Student: The target is riboflavin kinase from an unclassified Candidatus Bathyarchaeota archaeon: MFHYFGEGTLPETLVIKGKVFSGSGEGAKYVKLPWVKKQIAAKCGFTPYPGTLNVRLVEKNFVLKDLAKKVKAVEISSKEGFCRGVCFRAIFKDSTECVIVLPEITGYPDNIVEIVAPVNLREKFGLKDGETVEVKIVLE

The starting nanobody, numbered sequentially along its chain, is: DVQLQASGGGSVQAGGSLRLSCVASQNIDSFVYMGWYRQVPGSQRERVALIVPDYIDYAGSVEGRFTISRDNAKNSIYLQMNNLKPEDSAVYYCRAYDSGTYWGQGTQVTVSS

Folding the sequences together gives this model.
């Protein structure tokens, strides 16, 4: 019934802003795991590029895990001693369907998001460290 | 069956203030989000302000002038509208979402030059 770019009214989204940064976050390691990649492909409908676009949020008071209590996020089951995680459906640059990955790891930073897409977003959009970007989180 | 009742509209001179209220028929903690939208005849409704847990998003044209807030004890959200301009004239609607979409009835805001 509900789908991302379905006929009629588009789902409501929440726009968050942040600055691109470089680094190997826990999300990047997580999405490279075979069972995580397999679940993203099966549950989110795309084969993930093996990496993340890392964004440090400029939004004060936004905590992604609090949103997980309200939004129907996609669950990624645990395996081999790794924690479970969730994915939020998102749109980058009003064109690219992607997900934000939130691994359930103790100490995971509250002020970053790690974006997984079918392509390398940094290369596709020519993104540089420090550049401000927006990502739309699907709320419905 | 969720009901939303919006009120507080009226006529004011440019530079004036109004405060809109939206009372829900149930606990507003149950919603994923609530928001204020506005519509001028012949146009689509546009988002004015959105409130989710711990975060608020405003349309750029109202940022710094409008403030959305919530009072869980009264099952209400509010929109404080300051420094009103003629282009803010519209019918204002409140909205809530939990897995269905609920709209309040509109309240007219008219800002004269």
């Amino acid at each position: 019934m509900f789908h991302y770019f379905g006929e009629g009214t588009l789902p409501e989204t929440l726009v968050i802003k942040g600055k691109v940064f470089s680094g190997s976050g826990e999300g990047a390691k997580y999405v490279k795991l075979p069972w995580v990649k397999k679940q993203i492909a099966a549950k989110c409908g795309f084969t993930p590029y093996p990496g993340t676009l890392n964004v440090r949020l400029v939004e004060k008071n936004f905590v992604l895990k609090d949103l997980a209590k309200k939004v129907k996020a996609v669950e990624i089951s645990s395996k081999e001693g790794f924690c479970r995680g969730v994915c939020f459906r998102a749109i980058f640059k009003d064109s690219t369907e992607c997900v934000i990955v939130l691994p359930e790891i103790t100490g995971y930073p509250d002020n970053i998001v790690e974006i997984v897409a079918p392509v390398n977003l940094r290369e596709k959009f020519g993104l540089k460290d420090g550049e401000t970007v927006e990502v739309k989180i699907v709320l419905e | 069956d969720v009901q939303l009742q919006a009120s507080g509209g009226g006529s004011v001179q440019a530079g004036g203030s109004l405060r809109l209220s939206c009372v829900a028929s149930q606990n507003i903690d149950s919603f994923v989000y609530m928001g204020w939208y506005r519509q001028v005849p012949g146009s689509q409704r546009e988002r004015v302000a959105l409130i989710v847990p711990d975060y608020i998003d405003y349309a750029g044209s109202v940022e710094g002038r409008f403030t959305i807030s919530r009072d869980n004890a009264k099952n209400s959200i509010y929109l404080q509208m300051n420094n009103l301009k003629p282009e803010d004239s519209a019918v204002y609607y409140c909205r809530a979402y939990d897995s269905g979409t609920y709209w309040g009835q509109g309240t007219q805001v008219t800002v004269s030059s």

Tutor: All structures and binding outcomes here are computed predictions, not experimental measurements.

Student: If you try R95Y in the binder, what do you anticipate for binding?

Tutor: A steep predicted decline. Arg95, in the binder's CDR3 loop, forms a salt bridge with the target's Glu140. With tyrosine there, the nanobody has no reliable placement on the target, which suggests that the charge pair is an anchor. The starting design remains the baseline.

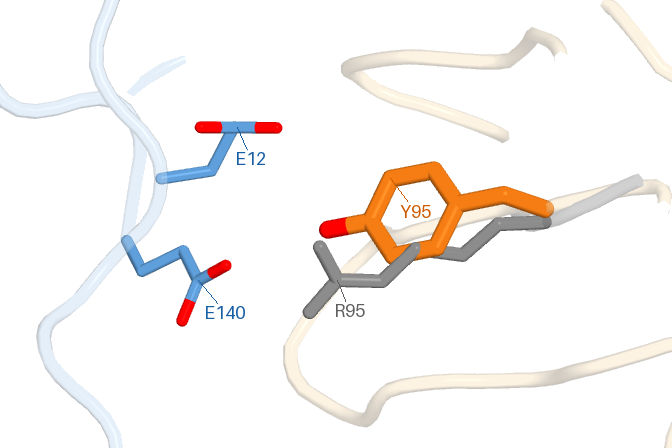
R95Y laid onto the baseline's pose, with the old side chain gray, the new one orange, and the target's Glu12 and Glu140 blue. These views use one predicted model apiece and draw its polar contacts as dashes; the text follows the consensus of the predictions, so the two can differ.

Student: Does D29G improve binding to the target?

Tutor: No, predicted binding gets worse. Glycine keeps the backbone hydrogen bond that Asp29, in CDR1, makes to the target's Lys70, but the binder's Phe31 loses its own bond to that lysine. Glycine's flexibility may loosen the loop. Asp29 stays.

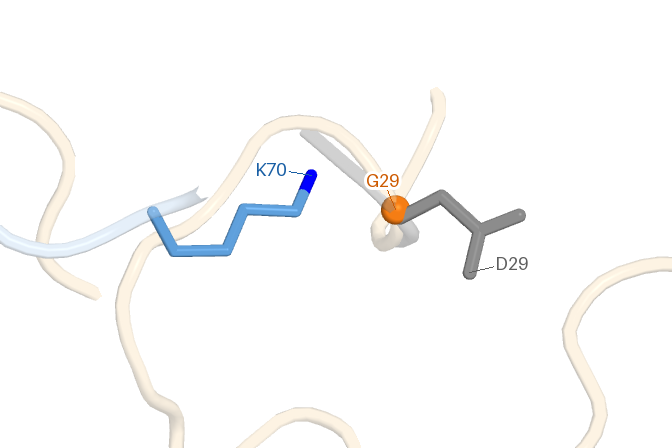
D29G beside the target's Lys70.

Student: Does D54G undermine what the baseline already does well?

Tutor: No, it is predicted to build on it. Asp54, in CDR2, sits near the target's Asp66, putting like charges together. Glycine only grazes the target's Asn61 and Phe62, and the binder's Leu50 loses contact with the target's Glu12, so the gain probably comes from relieving repulsion. This design becomes the baseline.

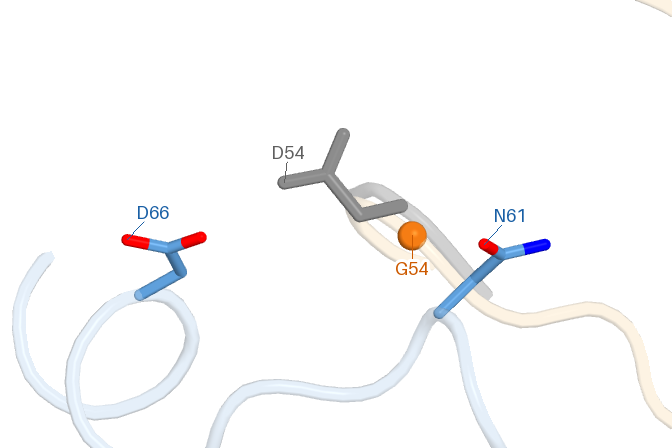
D54G with the target's Asn61 and Asp66.

Student: True or false: Y33W would boost the binder's affinity.

Tutor: False; predicted affinity goes down. Tyr33, in CDR1, rests against the target's Glu12, Leu139 and Glu140 and hydrogen-bonds to Glu140. Tryptophan keeps the packing without that bond, and the binder's Tyr55 loses a hydrogen bond to the backbone of the target's Val15. The larger ring may shift the fit, and the swap is dropped.

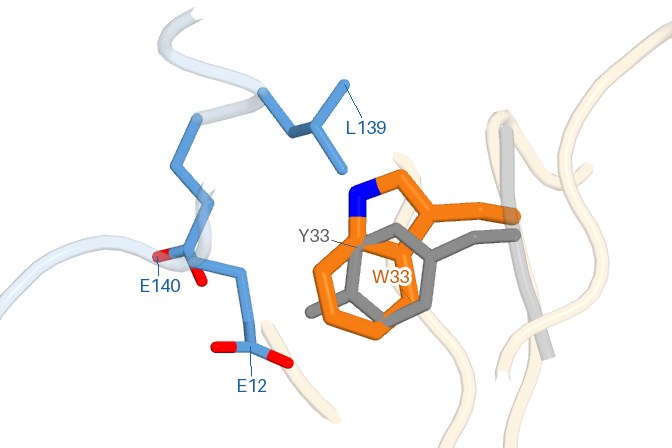
Y33W among the target's Glu12, Leu139 and Glu140.

Student: What outcome would you expect from Y97Q?

Tutor: Much weaker predicted binding. Tyr97, in CDR3, lies against the target's Glu140, and with glutamine no dependable binding arrangement emerges. A flexible amide probably cannot replace the ring's broad packing surface, so Tyr97 stays.

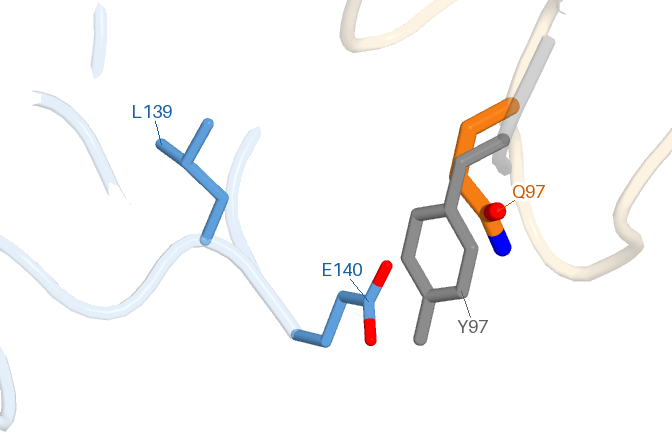
Y97Q near the target's Leu139 and Glu140.

Student: Does Y97E make binding better?

Tutor: No, it is predicted to be far worse, again with no trustworthy placement. Besides removing the ring, the swap would put a negative charge beside the target's Glu140, where repulsion is likely. The baseline is unchanged.

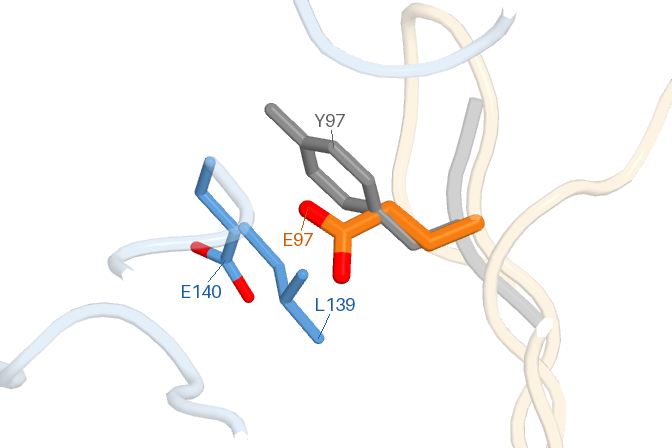
Y97E laid onto the baseline's pose, near the target's Leu139 and Glu140.

Student: Does Y33F undercut the baseline?

Tutor: Yes, modelled binding weakens. Phenylalanine still meets the target's Glu12, Leu139 and Glu140, but has no hydroxyl to bond with Glu140. The binder's Arg95 also loses a salt bridge to the target's Glu12. These polar losses may account for the decline in this setting, and Tyr33 is kept.

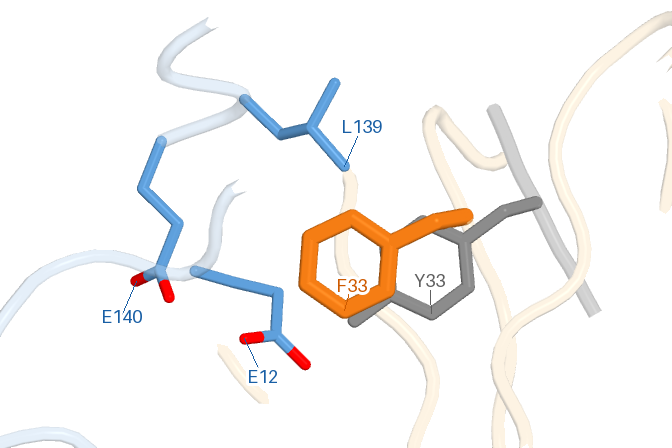
Y33F with the target's Glu12, Leu139 and Glu140.

Student: True or false: P53L would raise affinity.

Tutor: True, predicted affinity goes up. Pro53, in CDR2, leans on the target's Lys70, whereas leucine reaches Asp66, Leu67 and Lys70 along that helix. The binder's Leu50 regains the target's Glu12, and its Tyr55 meets the target's Asn61, although the bond from Tyr55 to the target's Val15 and the bridge from Arg95 to Glu12 disappear. Broader nonpolar coverage of the helix plausibly outweighs those losses. This is the new baseline.

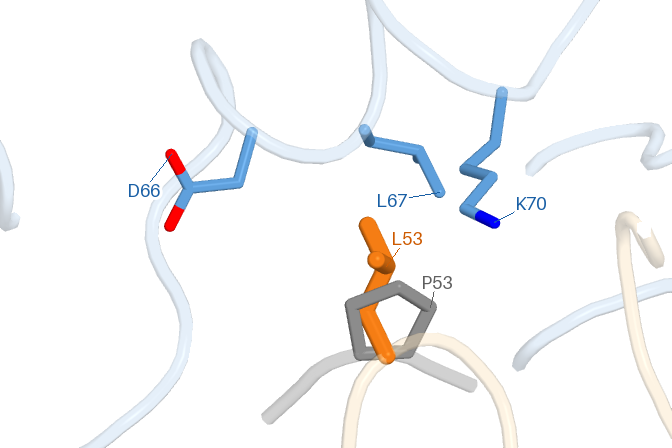
P53L beside the target's Asp66, Leu67 and Lys70.

Student: If you try L50P, what do you anticipate?

Tutor: A large drop in predicted binding. Leu50, in CDR2, sits against the target's Glu12, and the proline design finds no convincing position on the target. Proline restricts the backbone and lacks an amide hydrogen, so it may distort the support for CDR2. Leu50 stays.

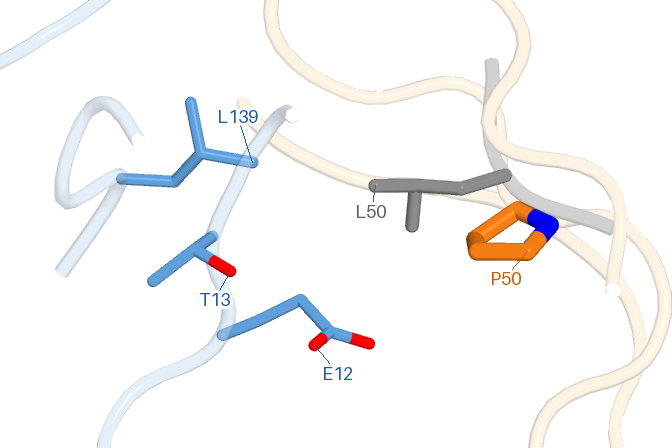
L50P laid onto the baseline's pose, with the target's Glu12, Thr13 and Leu139.

Student: Does F31V improve binding?

Tutor: No, computed binding is worse, so Phe31 remains in CDR1. Both residues make the same backbone hydrogen bond to the target's Lys70, and the contacts don't explain the difference.

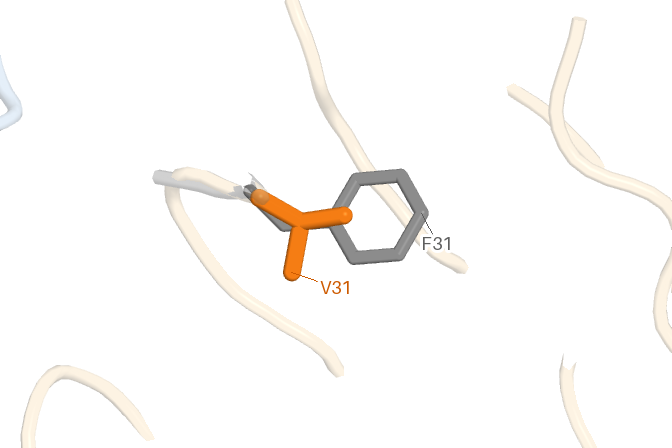
F31V, with no target residue close enough to be drawn.

Student: Does Y55Q undermine the baseline's hold on the target?

Tutor: Yes, according to the prediction. Tyr55, in CDR2, hydrogen-bonds to the target's backbone at Asn61 and Val63 and nestles against Asn61 and Phe62. Glutamine touches the target's Leu14, Glu59 and Phe62 but makes neither bond. The rigid ring probably holds the hydroxyl where that loop can use it, and tyrosine is retained.

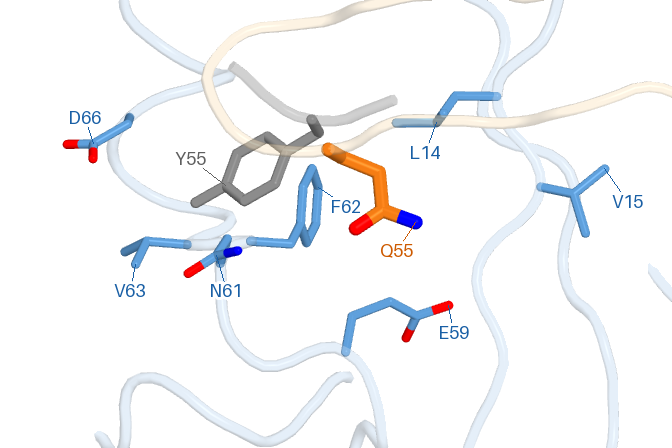
Y55Q amid target residues including Leu14, Glu59, Asn61, Phe62 and Val63.

Student: True or false: D57Q would boost affinity.

Tutor: True, expected affinity rises. Asp57, in CDR2, only skims the target's Leu14 and Val15. Glutamine settles against both and hydrogen-bonds to the backbone of Val15. Its extra length and neutral amide, which can both donate and accept hydrogen bonds, seem to suit this strand. D57Q joins the baseline.

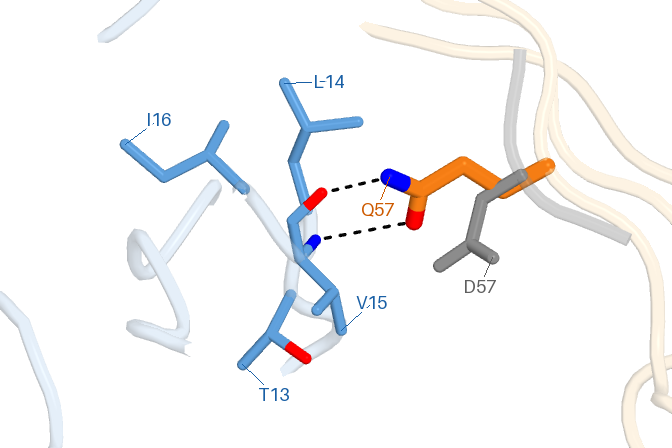
D57Q along the target's Thr13, Leu14, Val15 and Ile16.

Student: What would you anticipate from S30L?

Tutor: Essentially no predicted change. Serine and leucine at this CDR1 position both scarcely reach the target's Lys70, so the added bulk appears to have little to do. The binder's Leu50 loses contact with the target's Glu12 at no evident cost. The baseline keeps Ser30.

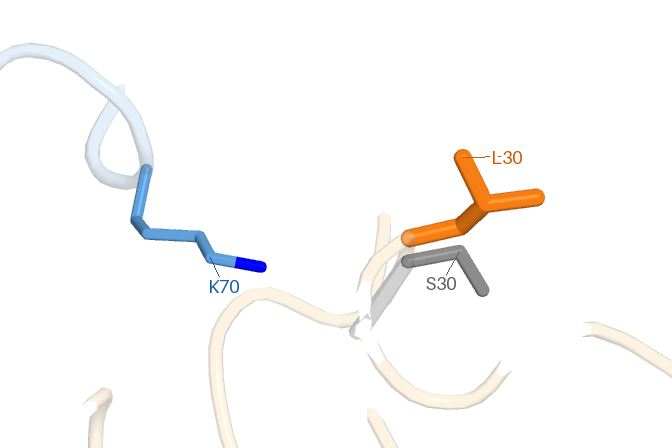
S30L near the target's Lys70.

Student: Does Y33F improve binding on the current baseline?

Tutor: No, this time it is predicted to be roughly neutral. The ring again keeps its packing and loses the hydrogen bond to the target's Glu140, while the binder's Tyr55 gains contact with the target's Leu14. The hydroxyl's value seems to depend on the rest of the interface, and the altered CDR2 may make it easier to spare. Tyr33 stays.

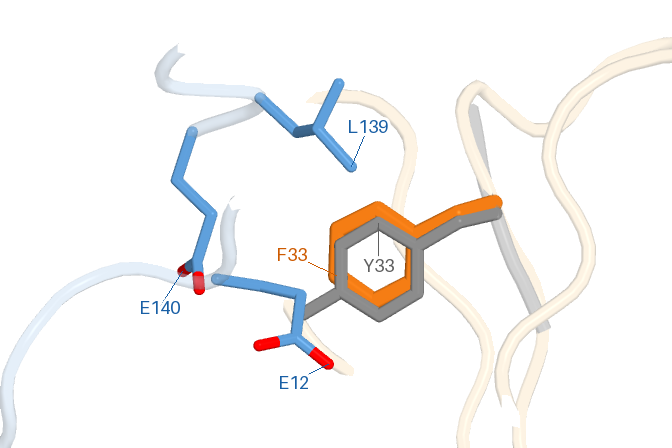
Y33F on the later baseline, with the target's Glu12, Leu139 and Glu140.

Student: Does F31G undermine what the baseline does well?

Tutor: Yes, predicted binding suffers. Glycine loses Phe31's backbone hydrogen bond to the target's Lys70, and the binder's Val32 trades Lys70 for the target's Leu139. Since valine also fares worse at position 31, the phenyl ring may help shape CDR1. Phe31 is kept.

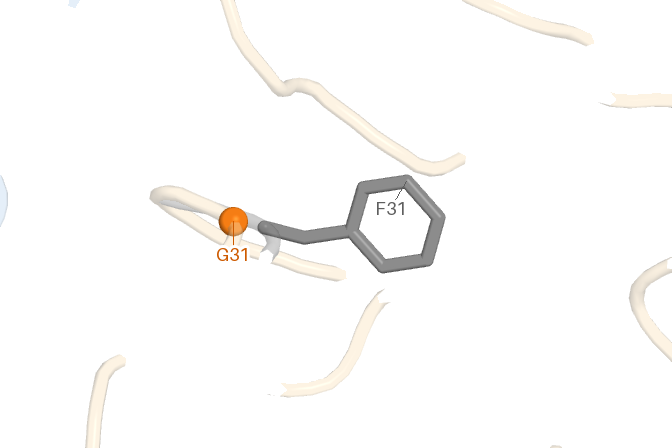
F31G, with no target residue near enough to appear.

Student: True or false: Q57V would increase affinity.

Tutor: False; predicted affinity falls sharply. Valine only brushes the target's Leu14, giving up glutamine's packing and its bond to the target's Val15. A new contact between the binder's Val52 and Leu14 doesn't compensate. As with aspartate, the side chain is probably too short, and it has no polar tip. Gln57 stays.

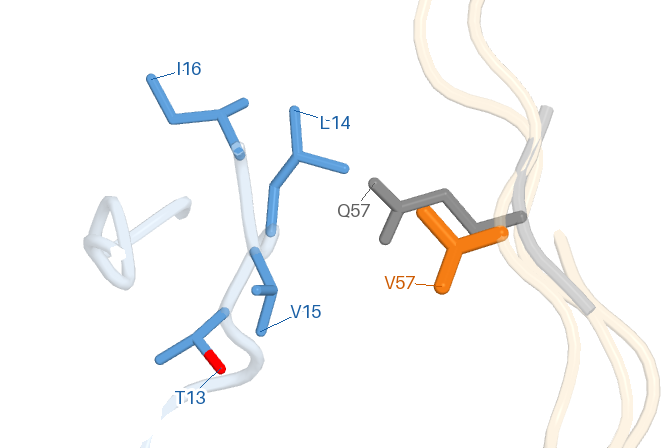
Q57V beside the target's Thr13, Leu14, Val15 and Ile16.

Student: If you try V32Q, what happens to binding?

Tutor: It is expected to decline. Val32, in CDR1, presses against the target's Lys70, and glutamine exchanges that for a hydrogen bond to the lysine's backbone. The new bond may not repay the lost packing and the cost of taking an amide out of water. Val32 remains.

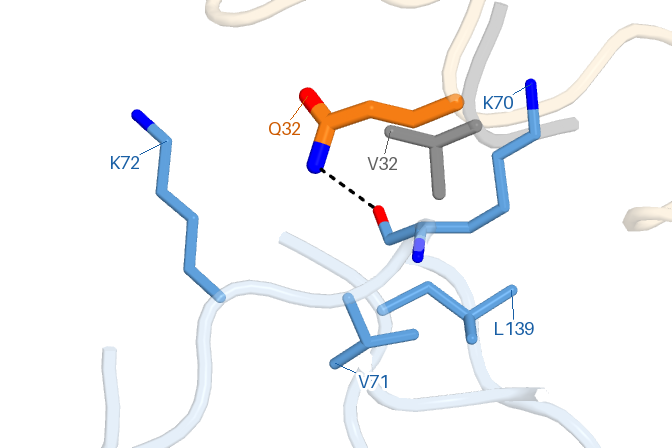
V32Q with the target's Lys70, Val71, Lys72 and Leu139.

Student: Does Y97F improve binding?

Tutor: No, predicted binding stays about level. Phenylalanine lies against the target's Glu140 as tyrosine does, and the binder's Tyr55 picks up the target's Leu14. Set beside the glutamine and glutamate designs, this suggests that the ring matters here and the hydroxyl is dispensable. The baseline keeps Tyr97.

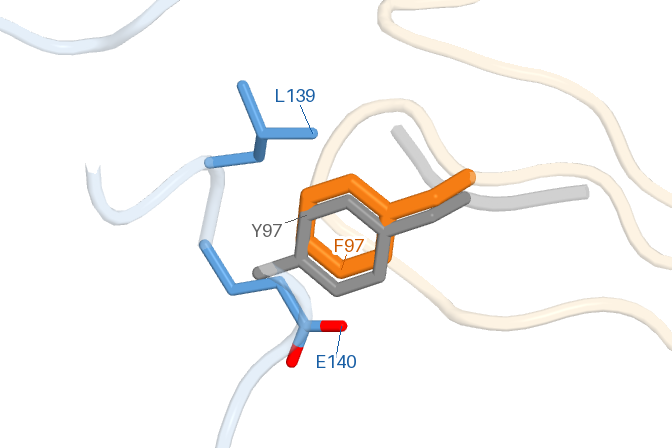
Y97F near the target's Leu139 and Glu140.

Student: Which design is best overall?

Tutor: The one carrying P53L+D54G+D57Q, which has a confidently modelled interface and is predicted to bind far better than the start: DVQLQASGGGSVQAGGSLRLSCVASQNIDSFVYMGWYRQVPGSQRERVALIVLGYIQYAGSVEGRFTISRDNAKNSIYLQMNNLKPEDSAVYYCRAYDSGTYWGQGTQVTVSS

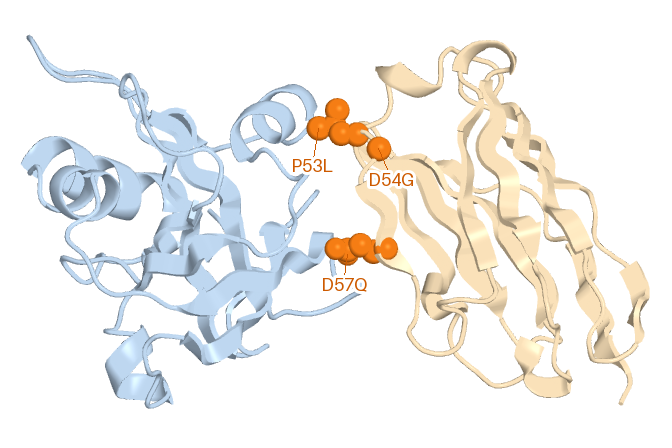
The whole final complex, with the target pale blue, the binder pale orange, and the side chains changed by P53L+D54G+D57Q as orange spheres.

Student: So what does this target want from a binder?

Tutor: The predictions favor a CDR2 with leucine at 53 to cover the target's helix around Asp66 and Lys70, glycine rather than an acid at 54, and glutamine at 57 to reach the backbone of the target's Val15. They also favor keeping the binder's Tyr55 against the target's loop from Asn61 to Val63.

Around the target's Glu140, they favor a positive arginine at binder position 95 and aromatic rings at 97 and 33, with tyrosine the safer choice at 33. The framework's Tyr37 and Arg47 engage the target's Glu12, though no swap tests them. Near the target's Lys70, the preference is to keep the binder's Asp29, Phe31 and Val32.

The predictions argue against glycine at binder positions 29 or 31, valine at 31, glutamine at 32 or 55, and tryptophan at 33. They most strongly disfavor proline at 50, valine at 57, tyrosine in place of the charge at 95, and losing the ring at 97.